Target: medium/long-chain acyl-CoA thioesterase YigI, from bacteria: MDIVSRVQESFDRQTFLKSMGARLDTVEEGKVSIYLEKNENLTQQTGFLHAGVTTSIADSAAGYAALTMLPEGCEVLSIEFKVNLLRPAASDRFLATGRVIKAGKQVSVVEADVVDLDSGKQVLQFQGTMIAVNP

Starting antibody Fv, numbered sequentially along each chain: VH: QVQLVQSGAEVKKPGASVKVSCKASGYTFTDYIMHWVRQAPGQGLEWMGRIDAEDGATKYAPRLQDRVTMTRDTSTSTVYMELSSLRSEDTAVYYCARQSYYSDVPFDVWGQGTTVTVSS VL: DVVMTQSPLSLPVTLGQPASISCKSSQSLQLKNGNNYLNWFQQRPGQSPRRLIYKGSNRDSGVPDRFSGSGSGTDFTLKISRVEAEDVGVYYCMQNDQLPFTFGQGTRLEIK

Backbone model:
């Protein structure tokens, strides 16, 4: 199974991301992006996109980036991450892009950013550690 | 009071360059993107490009990208639009208009316009 | 580029009567969340443009309620329920779905 189909199949089982209306954008070896449109169910109290939403798509994009570097049959889990919320997520369209910094056999170091596609501004920076889970 | 105040009218010859300024006041300059829109006499509006006041990143209309340069000076809260290799069809009123990062809709405030006339 | 087409280009209206301006885009401006990346501007004679409507139907602050925007996808309408003398000017639709932002040709509203 190619890496695009592998990531798409796993993404389709992510009920949380699907409930947000998120969708895969691009899938490449070591790099995955996820697109999201803001809707009224995803906002915090002043109308910006909730930080939990941007964090979730960043975490998933980074995790899938790590997954593309692992043998077929492996899954990936997040061990830890840190985010910096750089700007309010004010517009409607966002792109999370996850990338592998270092691909180990079991542990991968990853990063991601979330960009507001209207303004071009980055709203979130993510760094994390992913662990491979063998069947 | 939020204001965008542009530099005065310019008369130029073909082949010259023009640099129009747009000075912002009454708001946090670096929280906004500044756009430029022009209007030839008796005609409609044409988007020229934009500049992010915080980091200086630019996007230009493909038709103009070889001739337009936008810059900003955060110490004076001023954006500049320079158009080179002027032609008679560049005769227009040039507007700056801001885009609020926090409201996610463009062009809530416009400058007063700067008339640029290109004639031989 | 997204092509924006307005009709009519010239709109003579009797004071107190309604006015309606159509704007069509060459591709859908609507997102899944229902928002439309379509704006309406008014330019009175000798003045800078002024935003009236954003995201298809939202009236901007300070805009009289006789102005309303409707439509979705590719077809949009600006309505003025009762035209007043101060409404004379040119009206533009604009898409901000993708760069470059593009405007309709403008509709000149005149009192006949």
């Amino acid at each position: 199974m190619d890496i695009v189909s592998r990531v798409q199949e796993s993404f389709d089982r992510q009920t949380f991301l699907k409930s947000m209306g998120a969708r895969l954008d691009t899938v490449e070896e070591g790099k995955v992006s996820i697109y999201l449109e803001k809707n009224e169910n995803l906002t915090q109290q002043t109308g910006f996109l909730h930080a939990g939403v941007t964090t979730s798509i960043a975490d998933s994009a980074a995790g899938y980036a790590a997954l593309t570097m692992l043998p077929e049959g492996c899954e990936v889990l997040s061990i830890e991450f840190k985010v910096n919320l750089l700007r309010p997520a004010a517009s409607d369209r966002f792109l999370a892009t996850g990338r592998v910094i270092k691909a180990g056999k079991q542990v991968s170091v990853v990063e991601a950013d979330v960009v507001d596609l209207d303004s071009g501004k980055q709203v979130l920076q993510f760094q994390g550690t992913m662990i491979a889970v063998n069947p | 009071q939020v204001q965008l105040v542009q530099s005065g009218a310019e008369v130029k010859k073909p082949g010259a360059s023009v640099k129009v300024s747009c000075k912002a006041s009454g708001y946090t300059f670096t929280d906004y993107i500044m756009h430029w829109v022009r209007q030839a006499p008796g005609q409609g509006l044409e988007w020229m490009g934009r500049i992010d006041a915080e980091d200086g990143a630019t996007k230009y209309a493909p038709r103009l990208q070889d001739r337009v340069t936008m810059t900003r000076d955060t110490s004076t809260s001023t954006v500049y639009m320079e158009l080179s290799s002027l032609r008679s069809e560049d005769t227009a009123v040039y507007y700056c208009a801001r885009q609020s990062y926090y409201s996610d809709v463009p062009f809530d405030v416009w400058g007063q316009g700067t008339t640029v006339t290109v004639s031989s | 580029d997204v092509v924006m087409t307005q009709s009519p280009l010239s709109l003579p209206v009797t004071l107190g009567q309604p006015a309606s301006i159509s704007c069509k885009s060459s591709q859908s401006l609507q997102l899944k969340n229902g928002n439309n990346y379509l704006n309406w501007f008014q330019q009175r004679p000798g003045q800078s443009p002024r935003r009236l409507i954003y995201k298809g139907s939202n009236r901007d602050s300070g805009v009289p309620d006789r102005f309303s925007g409707s439509g979705s996808g590719t077809d949009f309408t600006l309505k003025i329920s009762r035209v007043e003398a101060e409404d004379v000017g040119v009206y533009y639709c604009m898409q901000n779905d993708q760069l470059p932002f593009t405007f309709g040709q403008g509709t000149r509203l005149e009192i006949k």

All structures and binding effects here are predicted by computation, and none was measured experimentally.

## Trial 1: heavy D104P

With heavy D104P in CDR-H3, predicted binding is greatly improved. Both side chains rest against target S91, but proline removes a negative charge beside target D92. Relief of that repulsion is a likely cause, perhaps helped by a stiffer loop. Light Y37 also moves its hydrogen bonding from target D92 to R93 and D118. This variant becomes the template, the best design so far.

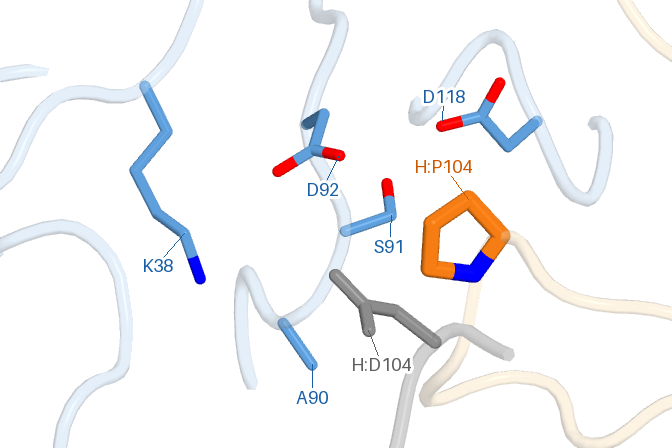
Heavy D104P, with the old side chain in gray, the new in orange, and target residues including S91, D92 and D118 in blue. The close-ups each come from a single predicted structure, whose polar contacts are dashed; the text follows the consensus of the predictions, so the two can differ.

## Trial 2: heavy D55F

Heavy D55F, in CDR-H2, is predicted to bind far worse than the template. The aspartate only grazes target K121, and the phenylalanine cannot be placed reliably, so the contacts do not explain the drop. Losing a negative charge near the lysine may contribute.

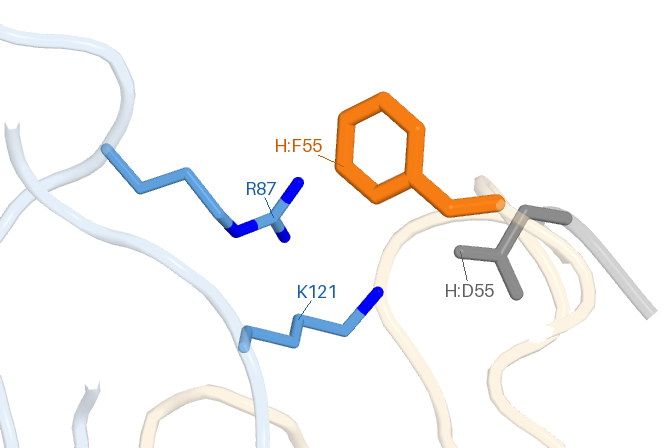
Heavy D55F with target R87 and K121.

## Trial 3: light K32Y

Predicted affinity is higher with light K32Y in CDR-L1. The lysine sits near another positive charge, target R23. Tyrosine keeps the backbone hydrogen bond to target E37 and lies against R23, Y35 and E37, apparently trading repulsion for useful packing. The change joins the template.

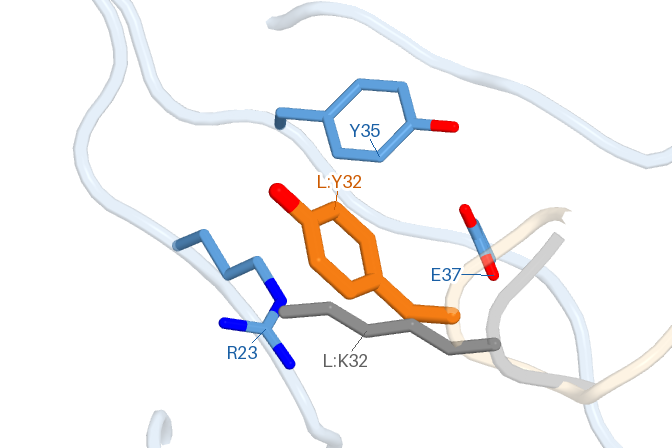
Light K32Y with target R23, Y35 and E37.

## Trial 4: light Y37D

Light Y37D in CDR-L1 sharply reduces predicted binding. The tyrosine hydrogen-bonds to target D92 and D118 and packs against D92 and R93. Aspartate forms a salt bridge with target R93, but the lost bonds and a like charge beside D92 probably outweigh it.

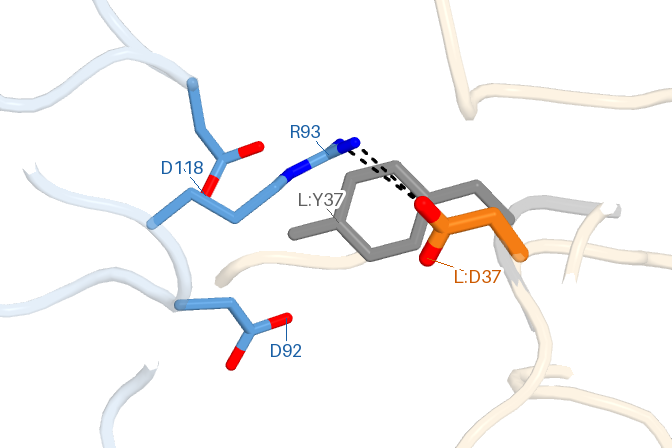
Light Y37D with target D92, R93 and D118.

## Trial 5: heavy R50L

The CDR-H2 change heavy R50L lowers predicted affinity. Arginine donates hydrogen bonds to the backbone of target D118 and S119. Leucine, shorter and nonpolar, makes no lasting contact with the target, which plausibly accounts for the loss.

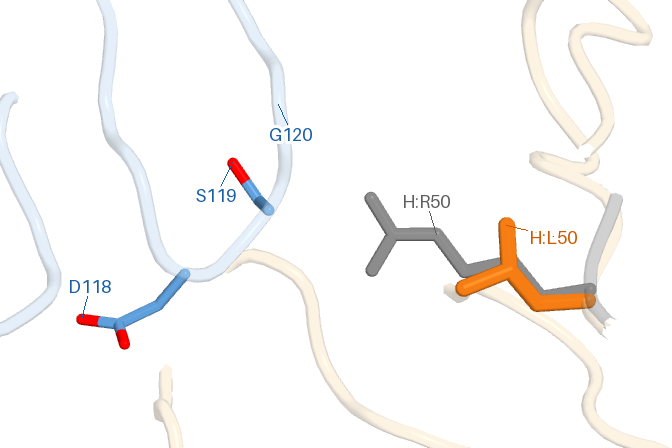
Heavy R50L with target D118, S119 and G120.

## Trial 6: heavy P104K

Predicted affinity is much lower with heavy P104K in CDR-H3. Proline lies against target D92, whereas lysine forms a salt bridge with D118 but approaches the positive R93. Heavy I33 and R50 lose contacts with target S119, and light Y37 loses its hydrogen bond to target D118, suggesting that the long side chain unsettles its neighbours.

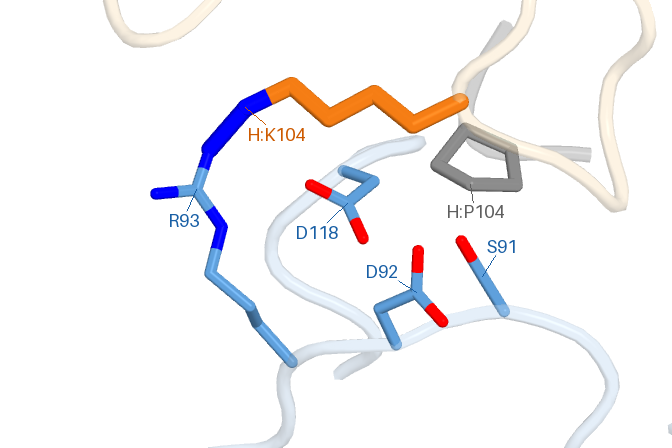
Heavy P104K with target D92, R93 and D118.

## Trial 7: light Y32W

With light Y32W in CDR-L1, the design is predicted to bind worse. Tryptophan keeps the tyrosine's contacts with target R23 and E37 but loses Y35, and hydrogen bonds to target D118 and S119 disappear elsewhere. The larger ring seems to fit this patch less well.

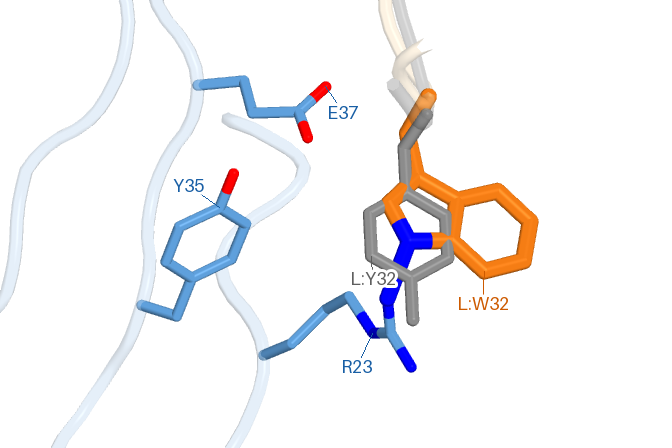
Light Y32W with target R23, Y35 and E37.

## Trial 8: heavy D52E

Predicted binding is reduced by heavy D52E in CDR-H2. Either acid forms a salt bridge with target K121, and heavy Y101 even gains a hydrogen bond to target R87. The contacts leave the result unexplained, though the longer side chain may be harder to accommodate.

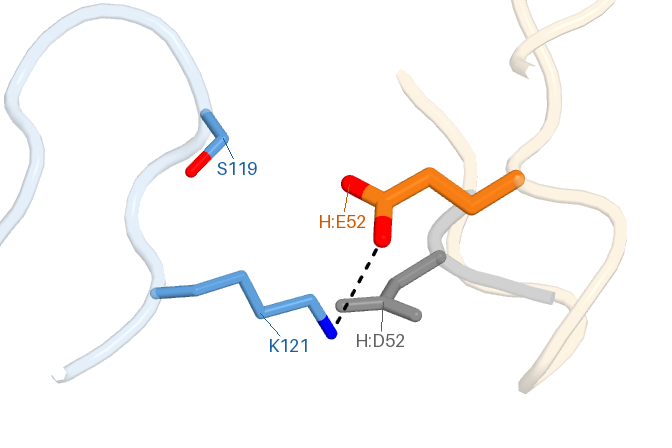
Heavy D52E with target S119 and K121.

## Trial 9: heavy S103Y

Heavy S103Y in CDR-H3 leaves predicted binding essentially unchanged. Serine only brushes target S91, and tyrosine finds no stable partner, so this side chain appears to contribute little. The template keeps serine.

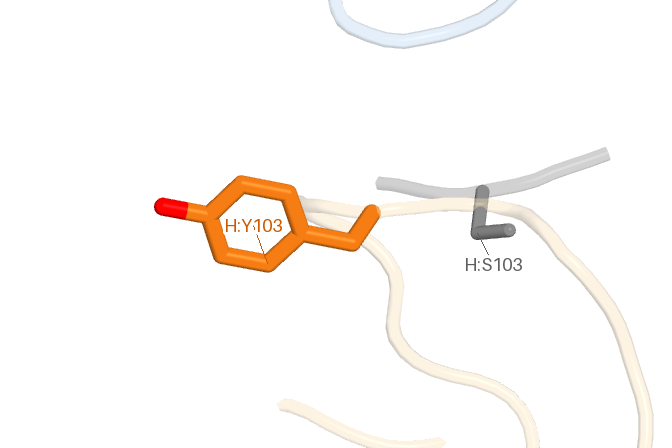
Heavy S103Y, with no target residue near enough to be drawn.

## Trial 10: heavy I33L

The variant with heavy I33L in CDR-H1 is predicted to bind better. Both isomers touch target S119. Packing appears between heavy D52 and target K121, heavy P104 and target D118, and light N33 and target E37, while heavy R50 loses its bond to the target S119 backbone. The benefit may come from a subtle resettling of the interface. The template takes on this change.

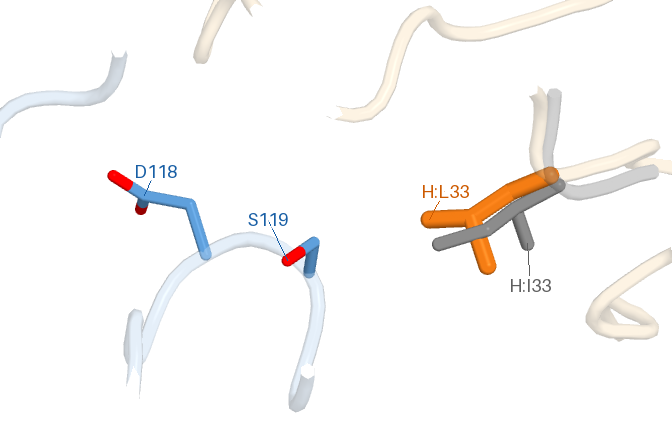
Heavy I33L with target D118 and S119.

## Trial 11: light Y32N

Light Y32N in CDR-L1 gives lower predicted affinity. Asparagine retains the backbone hydrogen bond and packing with target E37 but gives up the ring's contacts with R23 and Y35, probably because it is too small to span them.

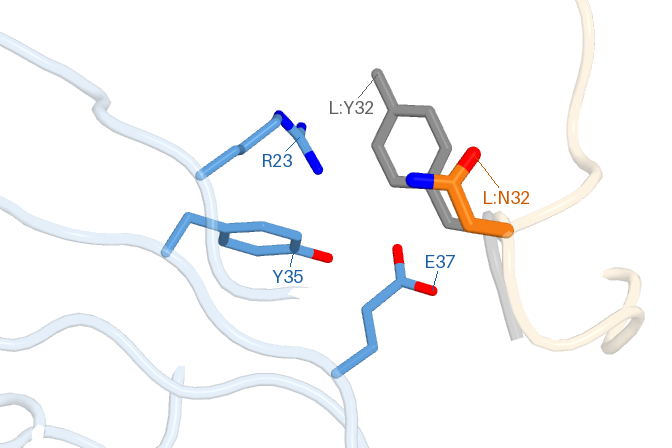
Light Y32N with target R23, Y35 and E37.

## Trial 12: heavy P104K

On the template that now carries heavy L33, heavy P104K is predicted to bind far worse. Lysine keeps proline's contacts with target S91 and D118, loses D92, and forms a salt bridge with D116. In neither setting does a new salt bridge make up for losing proline, which suggests that compactness or rigidity matters more at this CDR-H3 position.

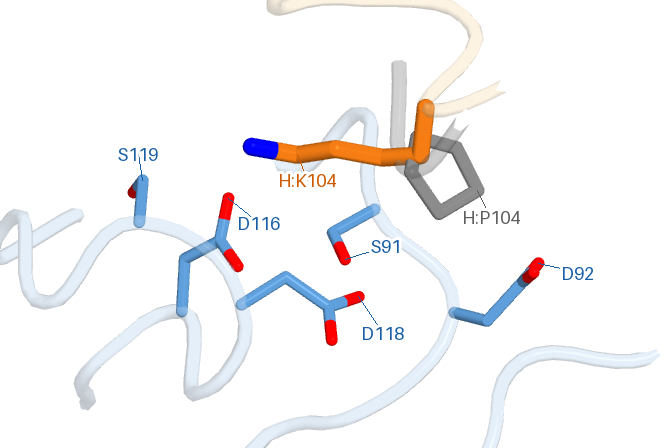
Heavy P104K with target S91, D92, D116 and D118.

## Trial 13: heavy Y102K

Predicted affinity stays about the same with heavy Y102K in CDR-H3. Tyrosine covers target P88 and A90, and lysine only A90. Heavy Y101 gains packing against target R87, while heavy D52 and D55 each lose a contact with target K121. The ring appears dispensable, but the template retains it.

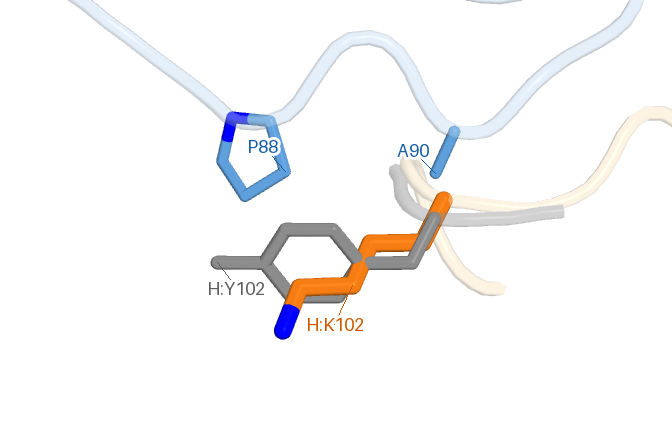
Heavy Y102K with target P88 and A90.

## Trial 14: light Y32L

Light Y32L in CDR-L1 reduces predicted binding. Leucine preserves the contacts with target R23 and E37, including the backbone hydrogen bond, but misses Y35 as tryptophan does. Hydrophobic bulk alone seems insufficient.

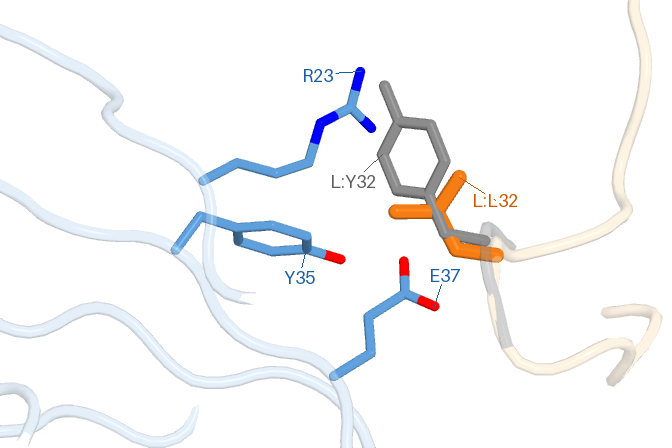
Light Y32L with target R23, Y35 and E37.

## Trial 15: light Y32S

The design carrying light Y32S in CDR-L1 is predicted to bind worse. Serine keeps the backbone hydrogen bond to target E37 and adds one from its side chain. That apparently cannot replace the ring's packing across target R23, Y35 and E37.

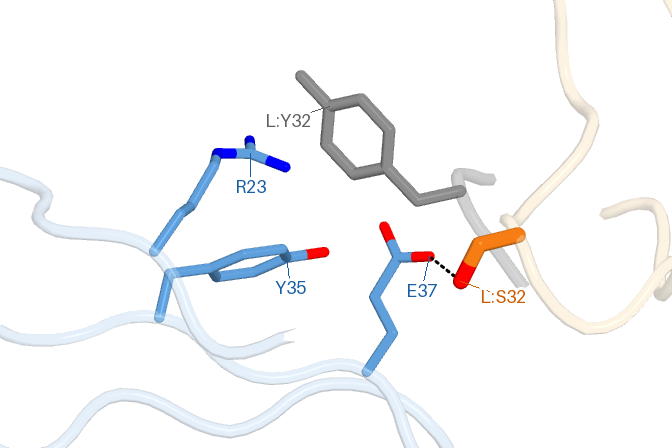
Light Y32S with target R23, Y35 and E37.

## Trial 16: light N33D

Predicted binding is greatly reduced with light N33D in CDR-L1. Asparagine packs against target E37, bonds to it through the backbone, and hydrogen-bonds to the backbone of target K38. Aspartate hardly reaches either. Although similar in size, it lacks the amide's hydrogen-bond donor and may be repelled by target E37.

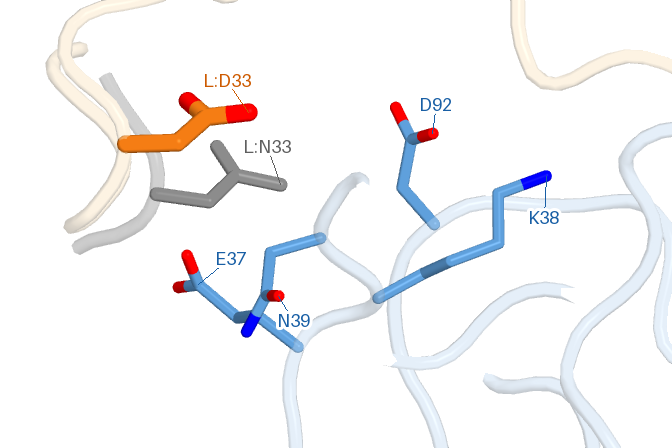
Light N33D with target E37, K38, N39 and D92.

## Trial 17: heavy R50Y

With heavy R50Y in CDR-H2, predicted affinity is lower. Arginine's hydrogen bond to the target D118 backbone is lost, and tyrosine only skims S119. New bonds from heavy Q99 and Y101 to the target backbone at D118 and P88, respectively, do not appear to compensate. As with leucine, arginine's reach and donor groups are probably what is missing.

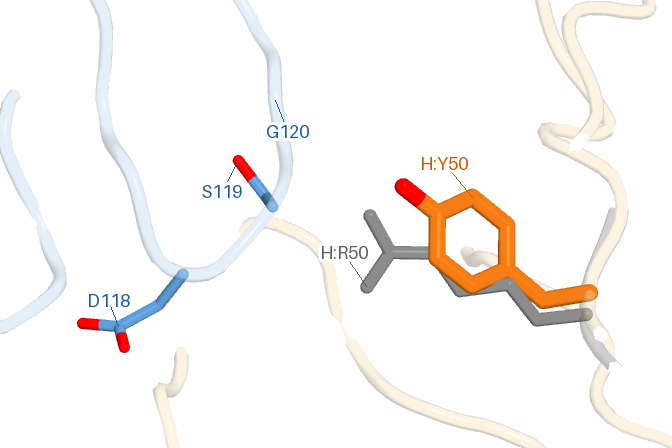
Heavy R50Y with target D118, S119 and G120.

## The final template

The best design combines heavy D104P, light K32Y and heavy I33L. It is predicted to bind far better than the starting design, with moderate confidence in the modelled interface.

Final sequences: VH: QVQLVQSGAEVKKPGASVKVSCKASGYTFTDYLMHWVRQAPGQGLEWMGRIDAEDGATKYAPRLQDRVTMTRDTSTSTVYMELSSLRSEDTAVYYCARQSYYSPVPFDVWGQGTTVTVSS VL: DVVMTQSPLSLPVTLGQPASISCKSSQSLQLYNGNNYLNWFQQRPGQSPRRLIYKGSNRDSGVPDRFSGSGSGTDFTLKISRVEAEDVGVYYCMQNDQLPFTFGQGTRLEIK

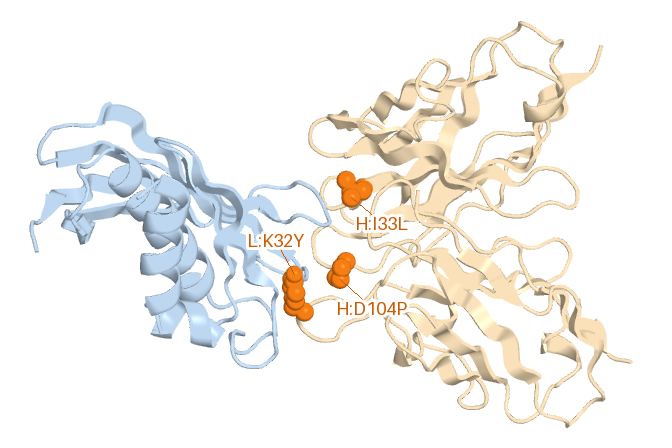
The whole final complex, with the target in pale blue, the binder in pale orange, and side chains that differ from the start as orange spheres.

## What the predictions favor

On the light chain, the predictions favor a CDR-L1 that combines tyrosine packing with neutral hydrogen-bonding groups. Light 32 does best as tyrosine, the only residue tried that contacts target R23, Y35 and E37 together. Light N33 suits target E37 and K38, and light Y37 suits target D92, R93 and D118. Light N35 and K55 also engage target D92, and light D97 pairs with target R93, though no trial tests these positions.

On the heavy chain, the predictions favor a compact proline at 104 against target S91, D92 and D118, leucine at 33 against target S119, and arginine at 50 to reach the target D118 backbone. Acidic heavy D52, E54 and D55 complement the basic patch of target R87 and K121, with aspartate preferred to glutamate at 52. Heavy 102 and 103 each tolerate the one substitution tried.

The changes most worth avoiding, by predicted affinity, are acids facing target E37 or D92 (at light 33, light 37 or heavy 104), lysine at heavy 104, and phenylalanine at heavy 55. On this surface, a new salt bridge appears to be a poor trade for a side chain that already fits.